# Reshaping a nanobody against a Prevotellaceae sorting domain protein

The target is a secretion system C-terminal sorting domain-containing protein from Prevotellaceae, possibly just one domain of it. The nanobody's site lies mostly on beta strands, with a few loop residues alongside.

Target sequence: MRMPSATQVAADYEDRVVTVGISRYTGNVQVYVYDANGIVVGYTVSSISGSGTVTLDTSNLPQGDYTLCIILDNATYSGEFLI

Starting nanobody: QVQLVESGGGLVQAGGSLRLSCAVSGRTRNLVLVGWFRQAPGKEREFVAGILLRSGRTYVADSAKGRFTISRDNAKNSVYLQMDSLKPEDTALYYCAAGGIFFGSLVGIPEQYSYWGQGTQVTVSS

Structure prediction before any mutation:
Amino acid sequence: MRMPSATQVAADYEDRVVTVGISRYTGNVQVYVYDANGIVVGYTVSSISGSGTVTLDTSNLPQGDYTLCIILDNATYSGEFLI
Amino acid sequence: QVQLVESGGGLVQAGGSLRLSCAVSGRTRNLVLVGWFRQAPGKEREFVAGILLRSGRTYVADSAKGRFTISRDNAKNSVYLQMDSLKPEDTALYYCAAGGIFFGSLVGIPEQYSYWGQGTQVTVSS
């Protein structure tokens, strides 16, 4: 059985949009997208109180491999996706 | 606009084997991850195994290690779960799920997966 009291982060990519969902968290969220060469090609920052969603539009990015980095006040997540 | 259709479930005696299939269709270019989850009555949905579609790297839950193998077929846009040495405790509705981003530490979290199939029943008799 999973304890629901911890911060939960989930992210997905579909239809040219990265969507990050965060729950049980209050603070800033920075979202970076890096291309295959490690160059930042997308960035957004939001504040979340309790739970929230952050989106980042990728309509102008070419097909390829990308890395998503999600930075919370005291945790960082790195994930891979394909445009 | 991604559809997942599971097949291959059924009734099998303990110690037997089944192979589940997940046919993935629609707008699949951006999918990076397919996972199998299962849910027994009265229990929460549980991660079973996952596979990265490009590299073929696999992740298998401890309860299934050594018994279940996940694989994929590039030509058929399909993912398979080979289940060997089945036990009554493996009885569950098995779901295929797909996602567009892979976080290694989060592979077992259902919220990572945007698309879900309807499930295929596996029943293991003693």

All structures and outcomes here are computed rather than measured, so real binding may behave differently. Each candidate adds substitutions to the incumbent, the best design so far. Residues are numbered sequentially along each chain, not by an antibody scheme, and CDR1, CDR2 and CDR3 are the nanobody's binding loops.

## Isoleucine for Asn30, leucine for Gln112

The first candidate has isoleucine in place of Asn30 in CDR1 and leucine in place of Gln112 in CDR3. The asparagine rests on target Tyr13 and hydrogen-bonds to the backbone of target Leu82. The glutamine similarly touches target Ala10 and bonds to the Val9 backbone.

Predicted binding is much weaker, and both are dropped. The nanobody can no longer be placed reliably on the target. Neither new side chain can form hydrogen bonds, a plausible cause, though their effects cannot be separated.

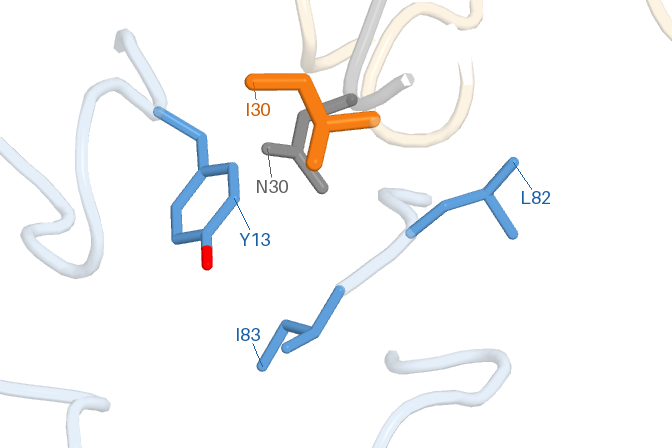
Isoleucine (orange) in place of Asn30 (gray), with target Tyr13, Leu82 and Ile83 (blue). These views use one predicted model apiece and draw its polar contacts as dashes; the description keeps to bonds found in a majority of the models.

## Valine for Ile101

Valine in place of Ile101 trims one carbon from a CDR3 side chain that lies against target Ala11, Asp12, Tyr13, Gly79 and Phe81.

With stronger predicted binding, this candidate becomes the incumbent. Valine keeps Ala11, Asp12 and Gly79 but gives up the two aromatic residues. The space may be tight enough that a smaller side chain sits more comfortably.

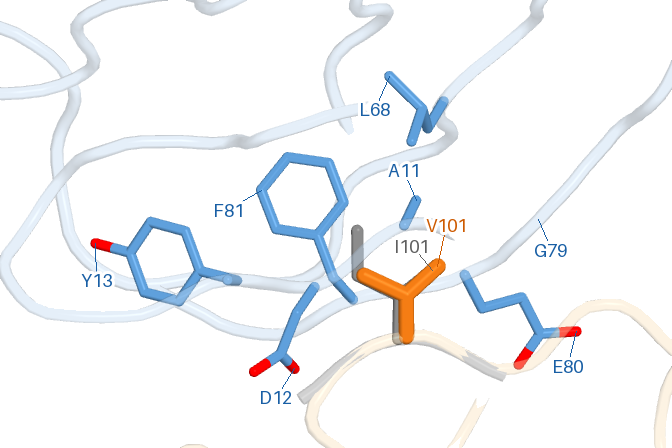
Valine in place of Ile101, with target residues including Ala11, Asp12 and Gly79.

## Leucine for Gly99, methionine for Phe102

Next, CDR3 takes leucine in place of Gly99, which grazes target Asp12, and methionine in place of Phe102, which shares a backbone-to-backbone hydrogen bond with target Glu80.

Predicted binding is about the same, so the incumbent stays. Leucine finds no lasting partner, methionine preserves the backbone bond, and the nanobody's Val101 reaches target Phe81. An aromatic ring seems dispensable at 102.

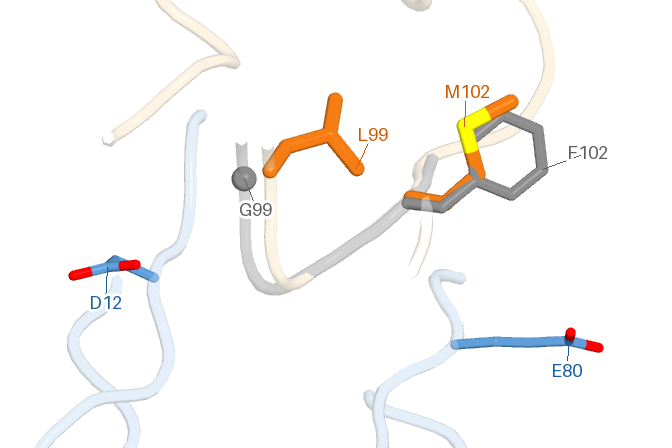
Leucine in place of Gly99 and methionine in place of Phe102, with target Asp12 and Glu80.

## Glutamate for Gly104, alanine for Glu111

This candidate puts glutamate in place of Gly104 and alanine in place of Glu111, both in CDR3. The glycine has no consistent target contact, while Glu111 leans on target Gln8.

Predicted binding becomes much stronger, and both substitutions carry forward. Glu104 only brushes target Ser78, Ala111 skims target Gln8 and Ala10, and the nanobody's Gln112 loses its contacts. None of this explains the gain. Replacing glycine may steady the loop, or relocating a negative charge may help.

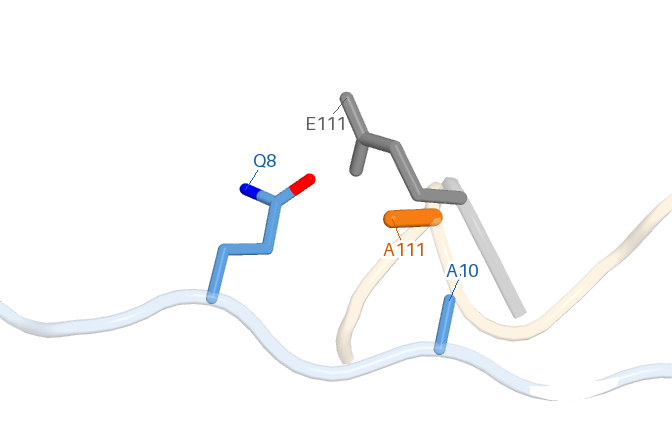
Alanine in place of Glu111, with target Gln8 and Ala10.

## Leucine for Phe102

Leucine in place of Phe102 changes the residue whose backbone pairs with target Glu80.

The result is much weaker predicted binding, and phenylalanine stays. The backbone bond survives, and the nanobody's Gln1 and Gln112 gain contacts, but its Phe103 loses target Leu68 and its Leu106 loses target Val9. Since unbranched methionine appears tolerated, leucine's forked shape may be shifting the neighboring hydrophobic residues.

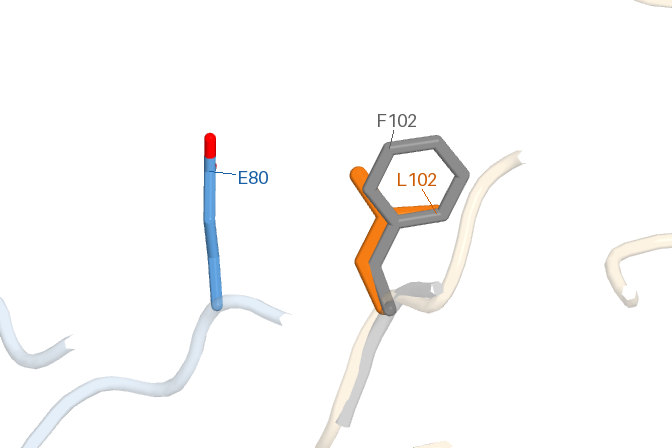
Leucine in place of Phe102, with target Glu80.

## Valine for Ala111

Valine in place of Ala111 enlarges a side chain that only just reaches target Gln8 and Ala10.

Predicted binding hardly moves, and the incumbent keeps alanine. Valine sits more fully against both residues, which suggests that extra packing here is worth little.

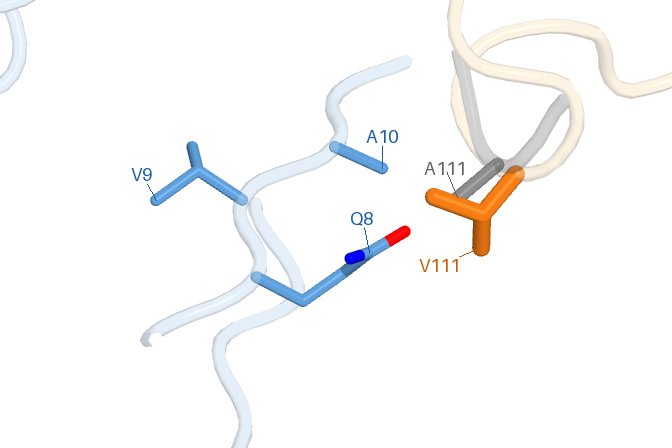
Valine in place of Ala111, with target Gln8, Val9 and Ala10.

## Serine for Arg54, isoleucine for Val101

Here serine in place of Arg54 accompanies isoleucine in place of Val101. The CDR2 arginine forms a salt bridge with target Asp65 and lies against Leu82. The valine now touches target Ala11 and Asp12.

Predicted binding is far weaker, so neither is kept. Serine makes no stable contact, while isoleucine adds target Tyr13, Leu68, Gly79 and Phe81. Both the missing salt bridge and renewed crowding could contribute.

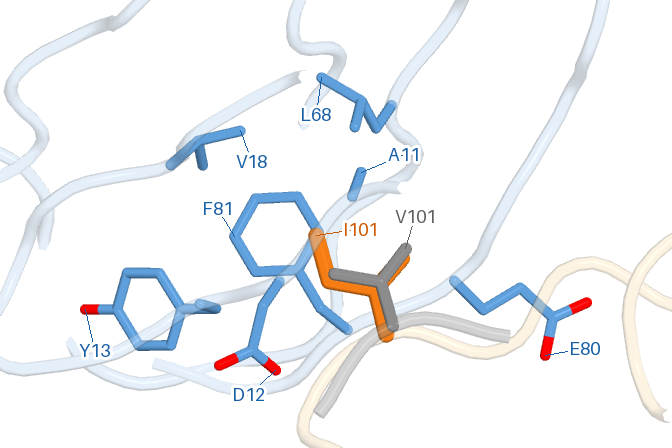
Isoleucine in place of Val101, with target residues including Ala11, Tyr13, Leu68 and Phe81.

## Arginine for Asn30, isoleucine for Val101

Arginine in place of Asn30 comes with isoleucine in place of Val101. The asparagine engages target Tyr13 and the Leu82 backbone, and the valine meets target Ala11 and Asp12.

The incumbent stands, as predicted binding is much weaker. Arginine retains Tyr13 but loses the hydrogen bond, and isoleucine spreads onto target Tyr13, Gly79 and Phe81. Arginine is probably too long to reproduce asparagine's bonding geometry.

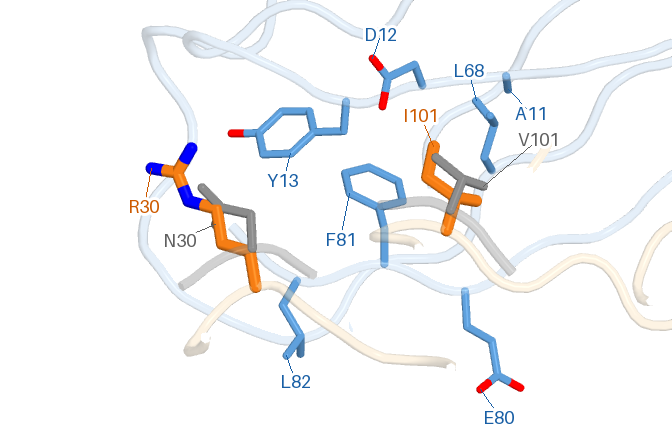
Arginine in place of Asn30 and isoleucine in place of Val101, with target residues including Tyr13, Phe81 and Leu82.

## Valine for Leu106, arginine for Tyr115

CDR3 receives valine in place of Leu106, which contacts target Val9 and Tyr77, and arginine in place of Tyr115, which hydrogen-bonds to target Glu14.

Little changes in predicted binding, and the pair is set aside. Valine falls out of steady contact, while arginine forms a salt bridge with Glu14. A loss and a gain may cancel, or both may be minor.

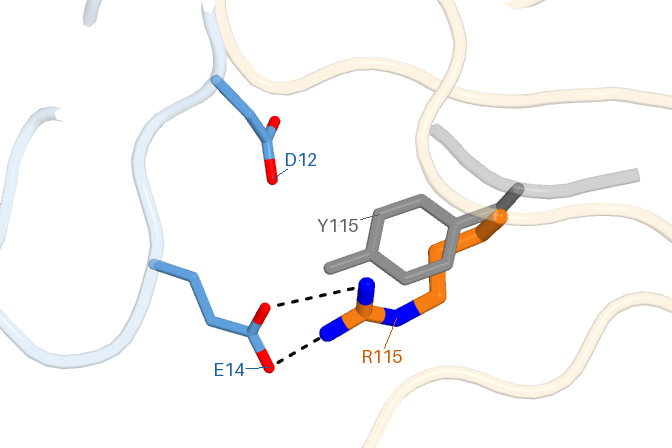
Arginine in place of Tyr115, with target Asp12 and Glu14.

## Isoleucine for Val101, glycine for Glu104

Two starting residues return: isoleucine in place of Val101, which sits on target Ala11 and Asp12, and glycine in place of Glu104, which grazes target Ser78.

Together they make predicted binding much weaker and are discarded. Isoleucine again adds target Tyr13, Gly79 and Phe81, and glycine has no regular partner. Crowding combined with a more flexible loop could account for the drop.

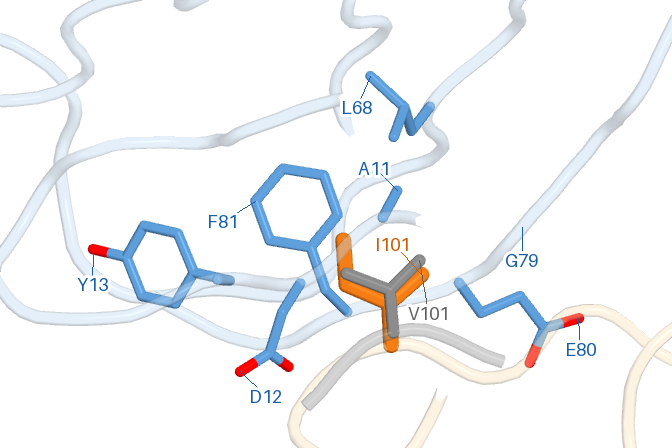
Isoleucine in place of Val101, with target residues including Tyr13, Gly79 and Phe81.

## Leucine for Ala111

Leucine in place of Ala111 brings more bulk to the light contact with target Gln8 and Ala10.

Predicted binding stays roughly level, and alanine remains. Leucine settles against both residues, while the nanobody's Leu106 loses target Val9. Position 111 appears indifferent among these nonpolar side chains.

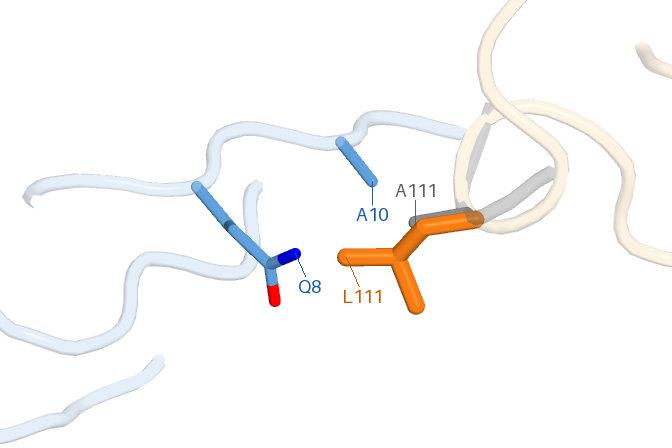
Leucine in place of Ala111, with target Gln8 and Ala10.

## Isoleucine for Val101

Isoleucine in place of Val101 now comes alone, at the contact with target Ala11 and Asp12.

Predicted binding is weaker, so valine stays. Isoleucine once more adds target Tyr13, Gly79 and Phe81, perhaps overfilling the space. The drop is smaller than when it comes with Ser54, Arg30 or Gly104, suggesting that each of those nanobody substitutions has its own cost.

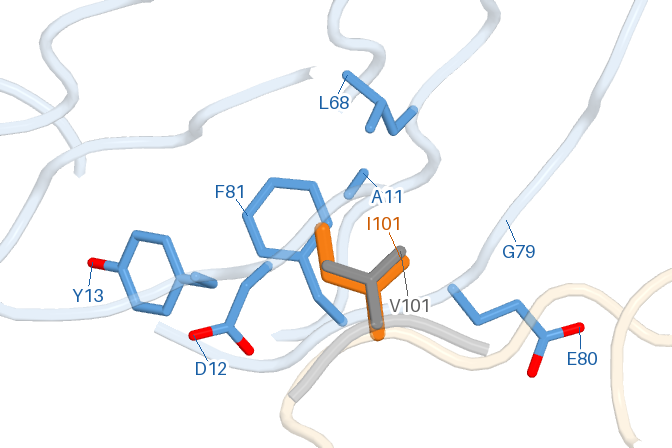
Isoleucine in place of Val101, with target residues including Ala11, Asp12 and Tyr13.

## Phenylalanine for Gly100, proline for Glu104

This candidate has phenylalanine in place of Gly100 and proline in place of Glu104. The CDR3 glycine lightly touches target Asp12, Tyr13, Glu80 and Phe81, and the glutamate skims target Ser78.

Predicted binding is stronger, making this the incumbent. Phenylalanine rests against target Tyr13, proline just brushes Ser78, and the nanobody's Gln112 recovers target Val9 and Ala10. Aromatic packing, a stiffer loop or both may be responsible. A negative charge at 104 appears unnecessary.

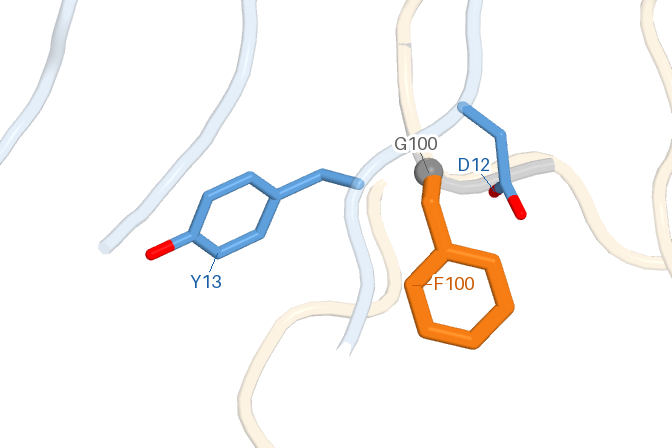
Phenylalanine in place of Gly100, with target Asp12 and Tyr13.

## Asparagine for Gln112

Asparagine in place of Gln112 shortens the amide side chain that bonds to the target's Val9 backbone and touches Ala10.

With predicted binding essentially unchanged, glutamine is retained. Asparagine keeps both contacts and adds a hydrogen bond to the target's Ala11 backbone. Either amide seems to suit this strand.

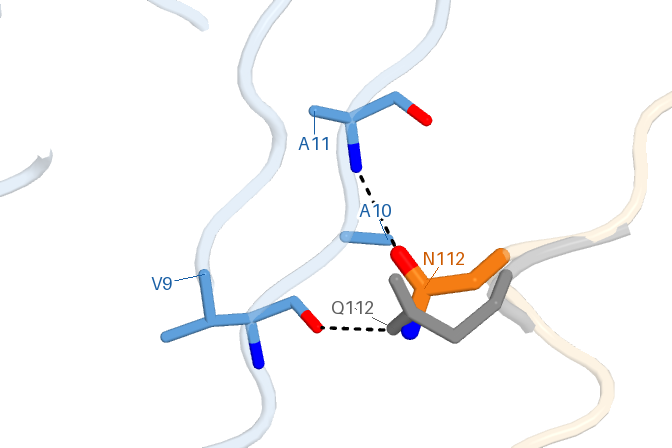
Asparagine in place of Gln112, with target Val9, Ala10 and Ala11.

## Isoleucine for Arg29

In CDR1, isoleucine in place of Arg29 removes a positive charge from a position resting on target Gln63.

Predicted binding is similar, and the incumbent holds. Isoleucine makes only glancing contact with target Gln63 and Leu82, so the arginine probably contributes little.

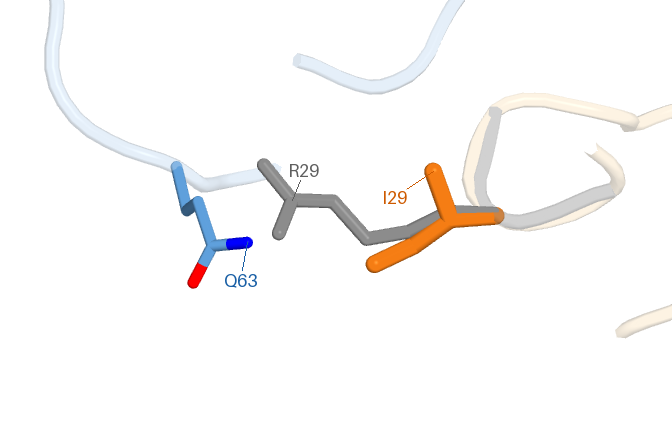
Isoleucine in place of Arg29, with target Gln63.

## Arginine for Asn30, serine for Pro104

Arginine in place of Asn30 now pairs with serine in place of Pro104. The asparagine holds target Tyr13 and the Leu82 backbone, while the proline grazes target Ser78.

Much weaker predicted binding rules the pair out. Arginine lies against target Tyr13, Leu82 and Ile83 without the hydrogen bond, serine still grazes Ser78, and the nanobody's Tyr115 loses target Glu14. The missing backbone bond is again a suspect, though a looser loop may share the blame.

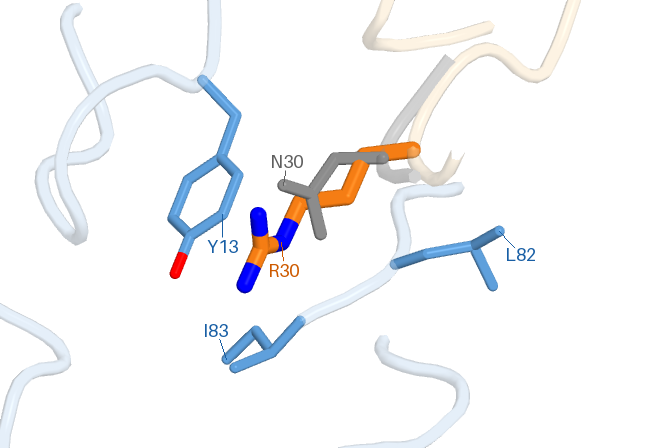
Arginine in place of Asn30, with target Tyr13, Leu82 and Ile83.

## Proline for Phe102

Proline in place of Phe102 alters the backbone itself where it pairs with target Glu80.

Predicted binding is far weaker, and the substitution is rejected. Proline touches target Gly79, but the Glu80 bond disappears, probably because proline has no backbone NH to donate. The nanobody's Val101 also loses its packing, and its Asn30 trades the bond to target Leu82 for bonds to Tyr13 and Glu14, suggesting a wider shift.

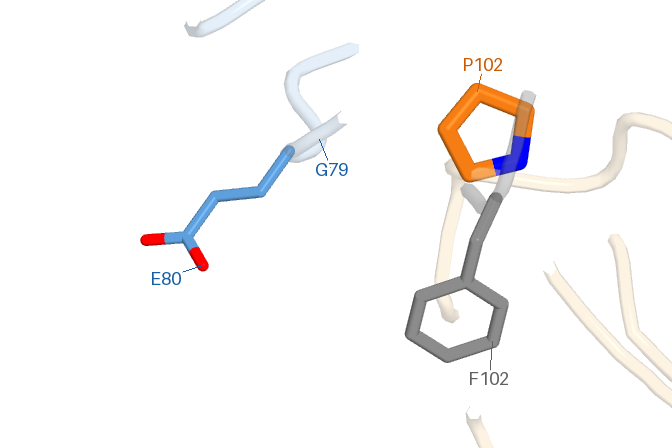
Proline in place of Phe102, with target Gly79 and Glu80.

## Aspartate for Asn30, phenylalanine for Tyr115

Aspartate in place of Asn30 changes the partner of target Tyr13 and the Leu82 backbone. Phenylalanine in place of Tyr115 changes the residue hydrogen-bonded to target Glu14.

Predicted binding comes out weaker, and neither is adopted. Aspartate touches Leu82 without bonding to it, and phenylalanine has no lasting contact. The nanobody's Arg27 and Phe100 also lose target Asp15 and Tyr13, respectively. Both substitutions keep a similar shape but remove a hydrogen-bond donor, which may explain the decline.

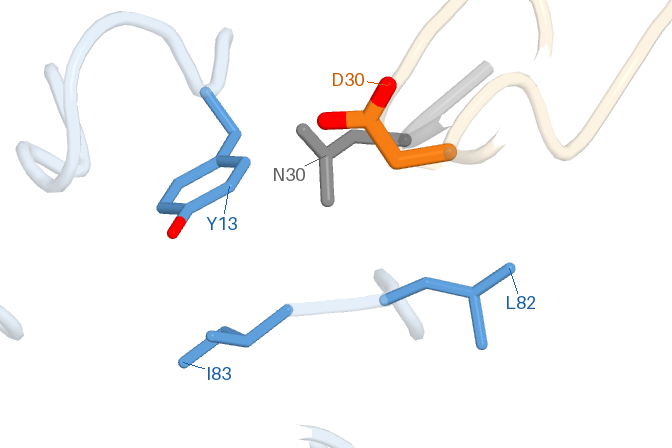
Aspartate in place of Asn30, with target Tyr13, Leu82 and Ile83.

## The resulting nanobody

The best design overall has phenylalanine in place of Gly100, valine in place of Ile101, proline in place of Gly104 and alanine in place of Glu111. Its predicted binding is much stronger than the starting nanobody's, and its interface is modelled with confidence.

Final nanobody: QVQLVESGGGLVQAGGSLRLSCAVSGRTRNLVLVGWFRQAPGKEREFVAGILLRSGRTYVADSAKGRFTISRDNAKNSVYLQMDSLKPEDTALYYCAAGFVFFPSLVGIPAQYSYWGQGTQVTVSS

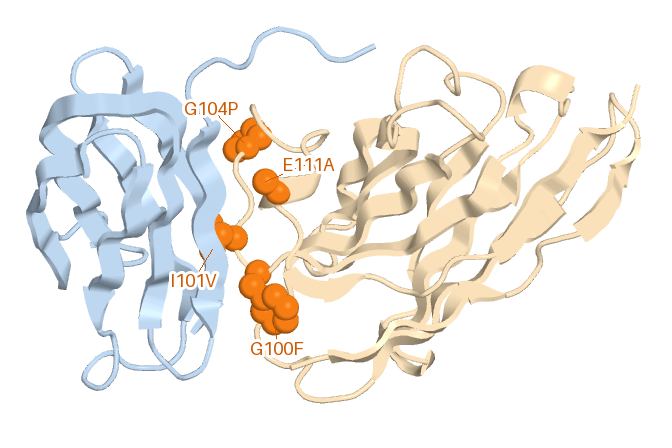
The final complex, with the target pale blue, the nanobody pale orange and side chains that differ from the start as orange spheres.

## What this target wants from a binder

The predictions favor a nanobody that hydrogen-bonds to the target's backbone: Asn30 to target Leu82, the backbone of residue 102 to target Glu80 and, less consistently, an amide at 112 to target Val9. Phenylalanine suits 102, and methionine appears acceptable.

In the best model, CDR3 supplies most of the nonpolar contact. Compact Val101 sits over target Ala11 and Asp12, Phe100 meets target Tyr13, and Phe103, never varied, covers a patch including target Leu68, Ile70 and Tyr77. Proline or glutamate looks preferable to glycine at 104, while alanine, valine and leucine all serve at 111.

The target's acidic residues take charged or polar partners: Arg54 for target Asp65, Arg27 for target Asp15, Ser114 for target Asp12 and Tyr115 for target Glu14. Of these, Arg54 has the best evidence of mattering.

The predictions disfavor isoleucine at 101, leucine or proline at 102 and, judging from paired substitutions, replacing Asn30 or Arg54. Overall, they reward a comfortable fit and intact backbone bonds more reliably than added contacts.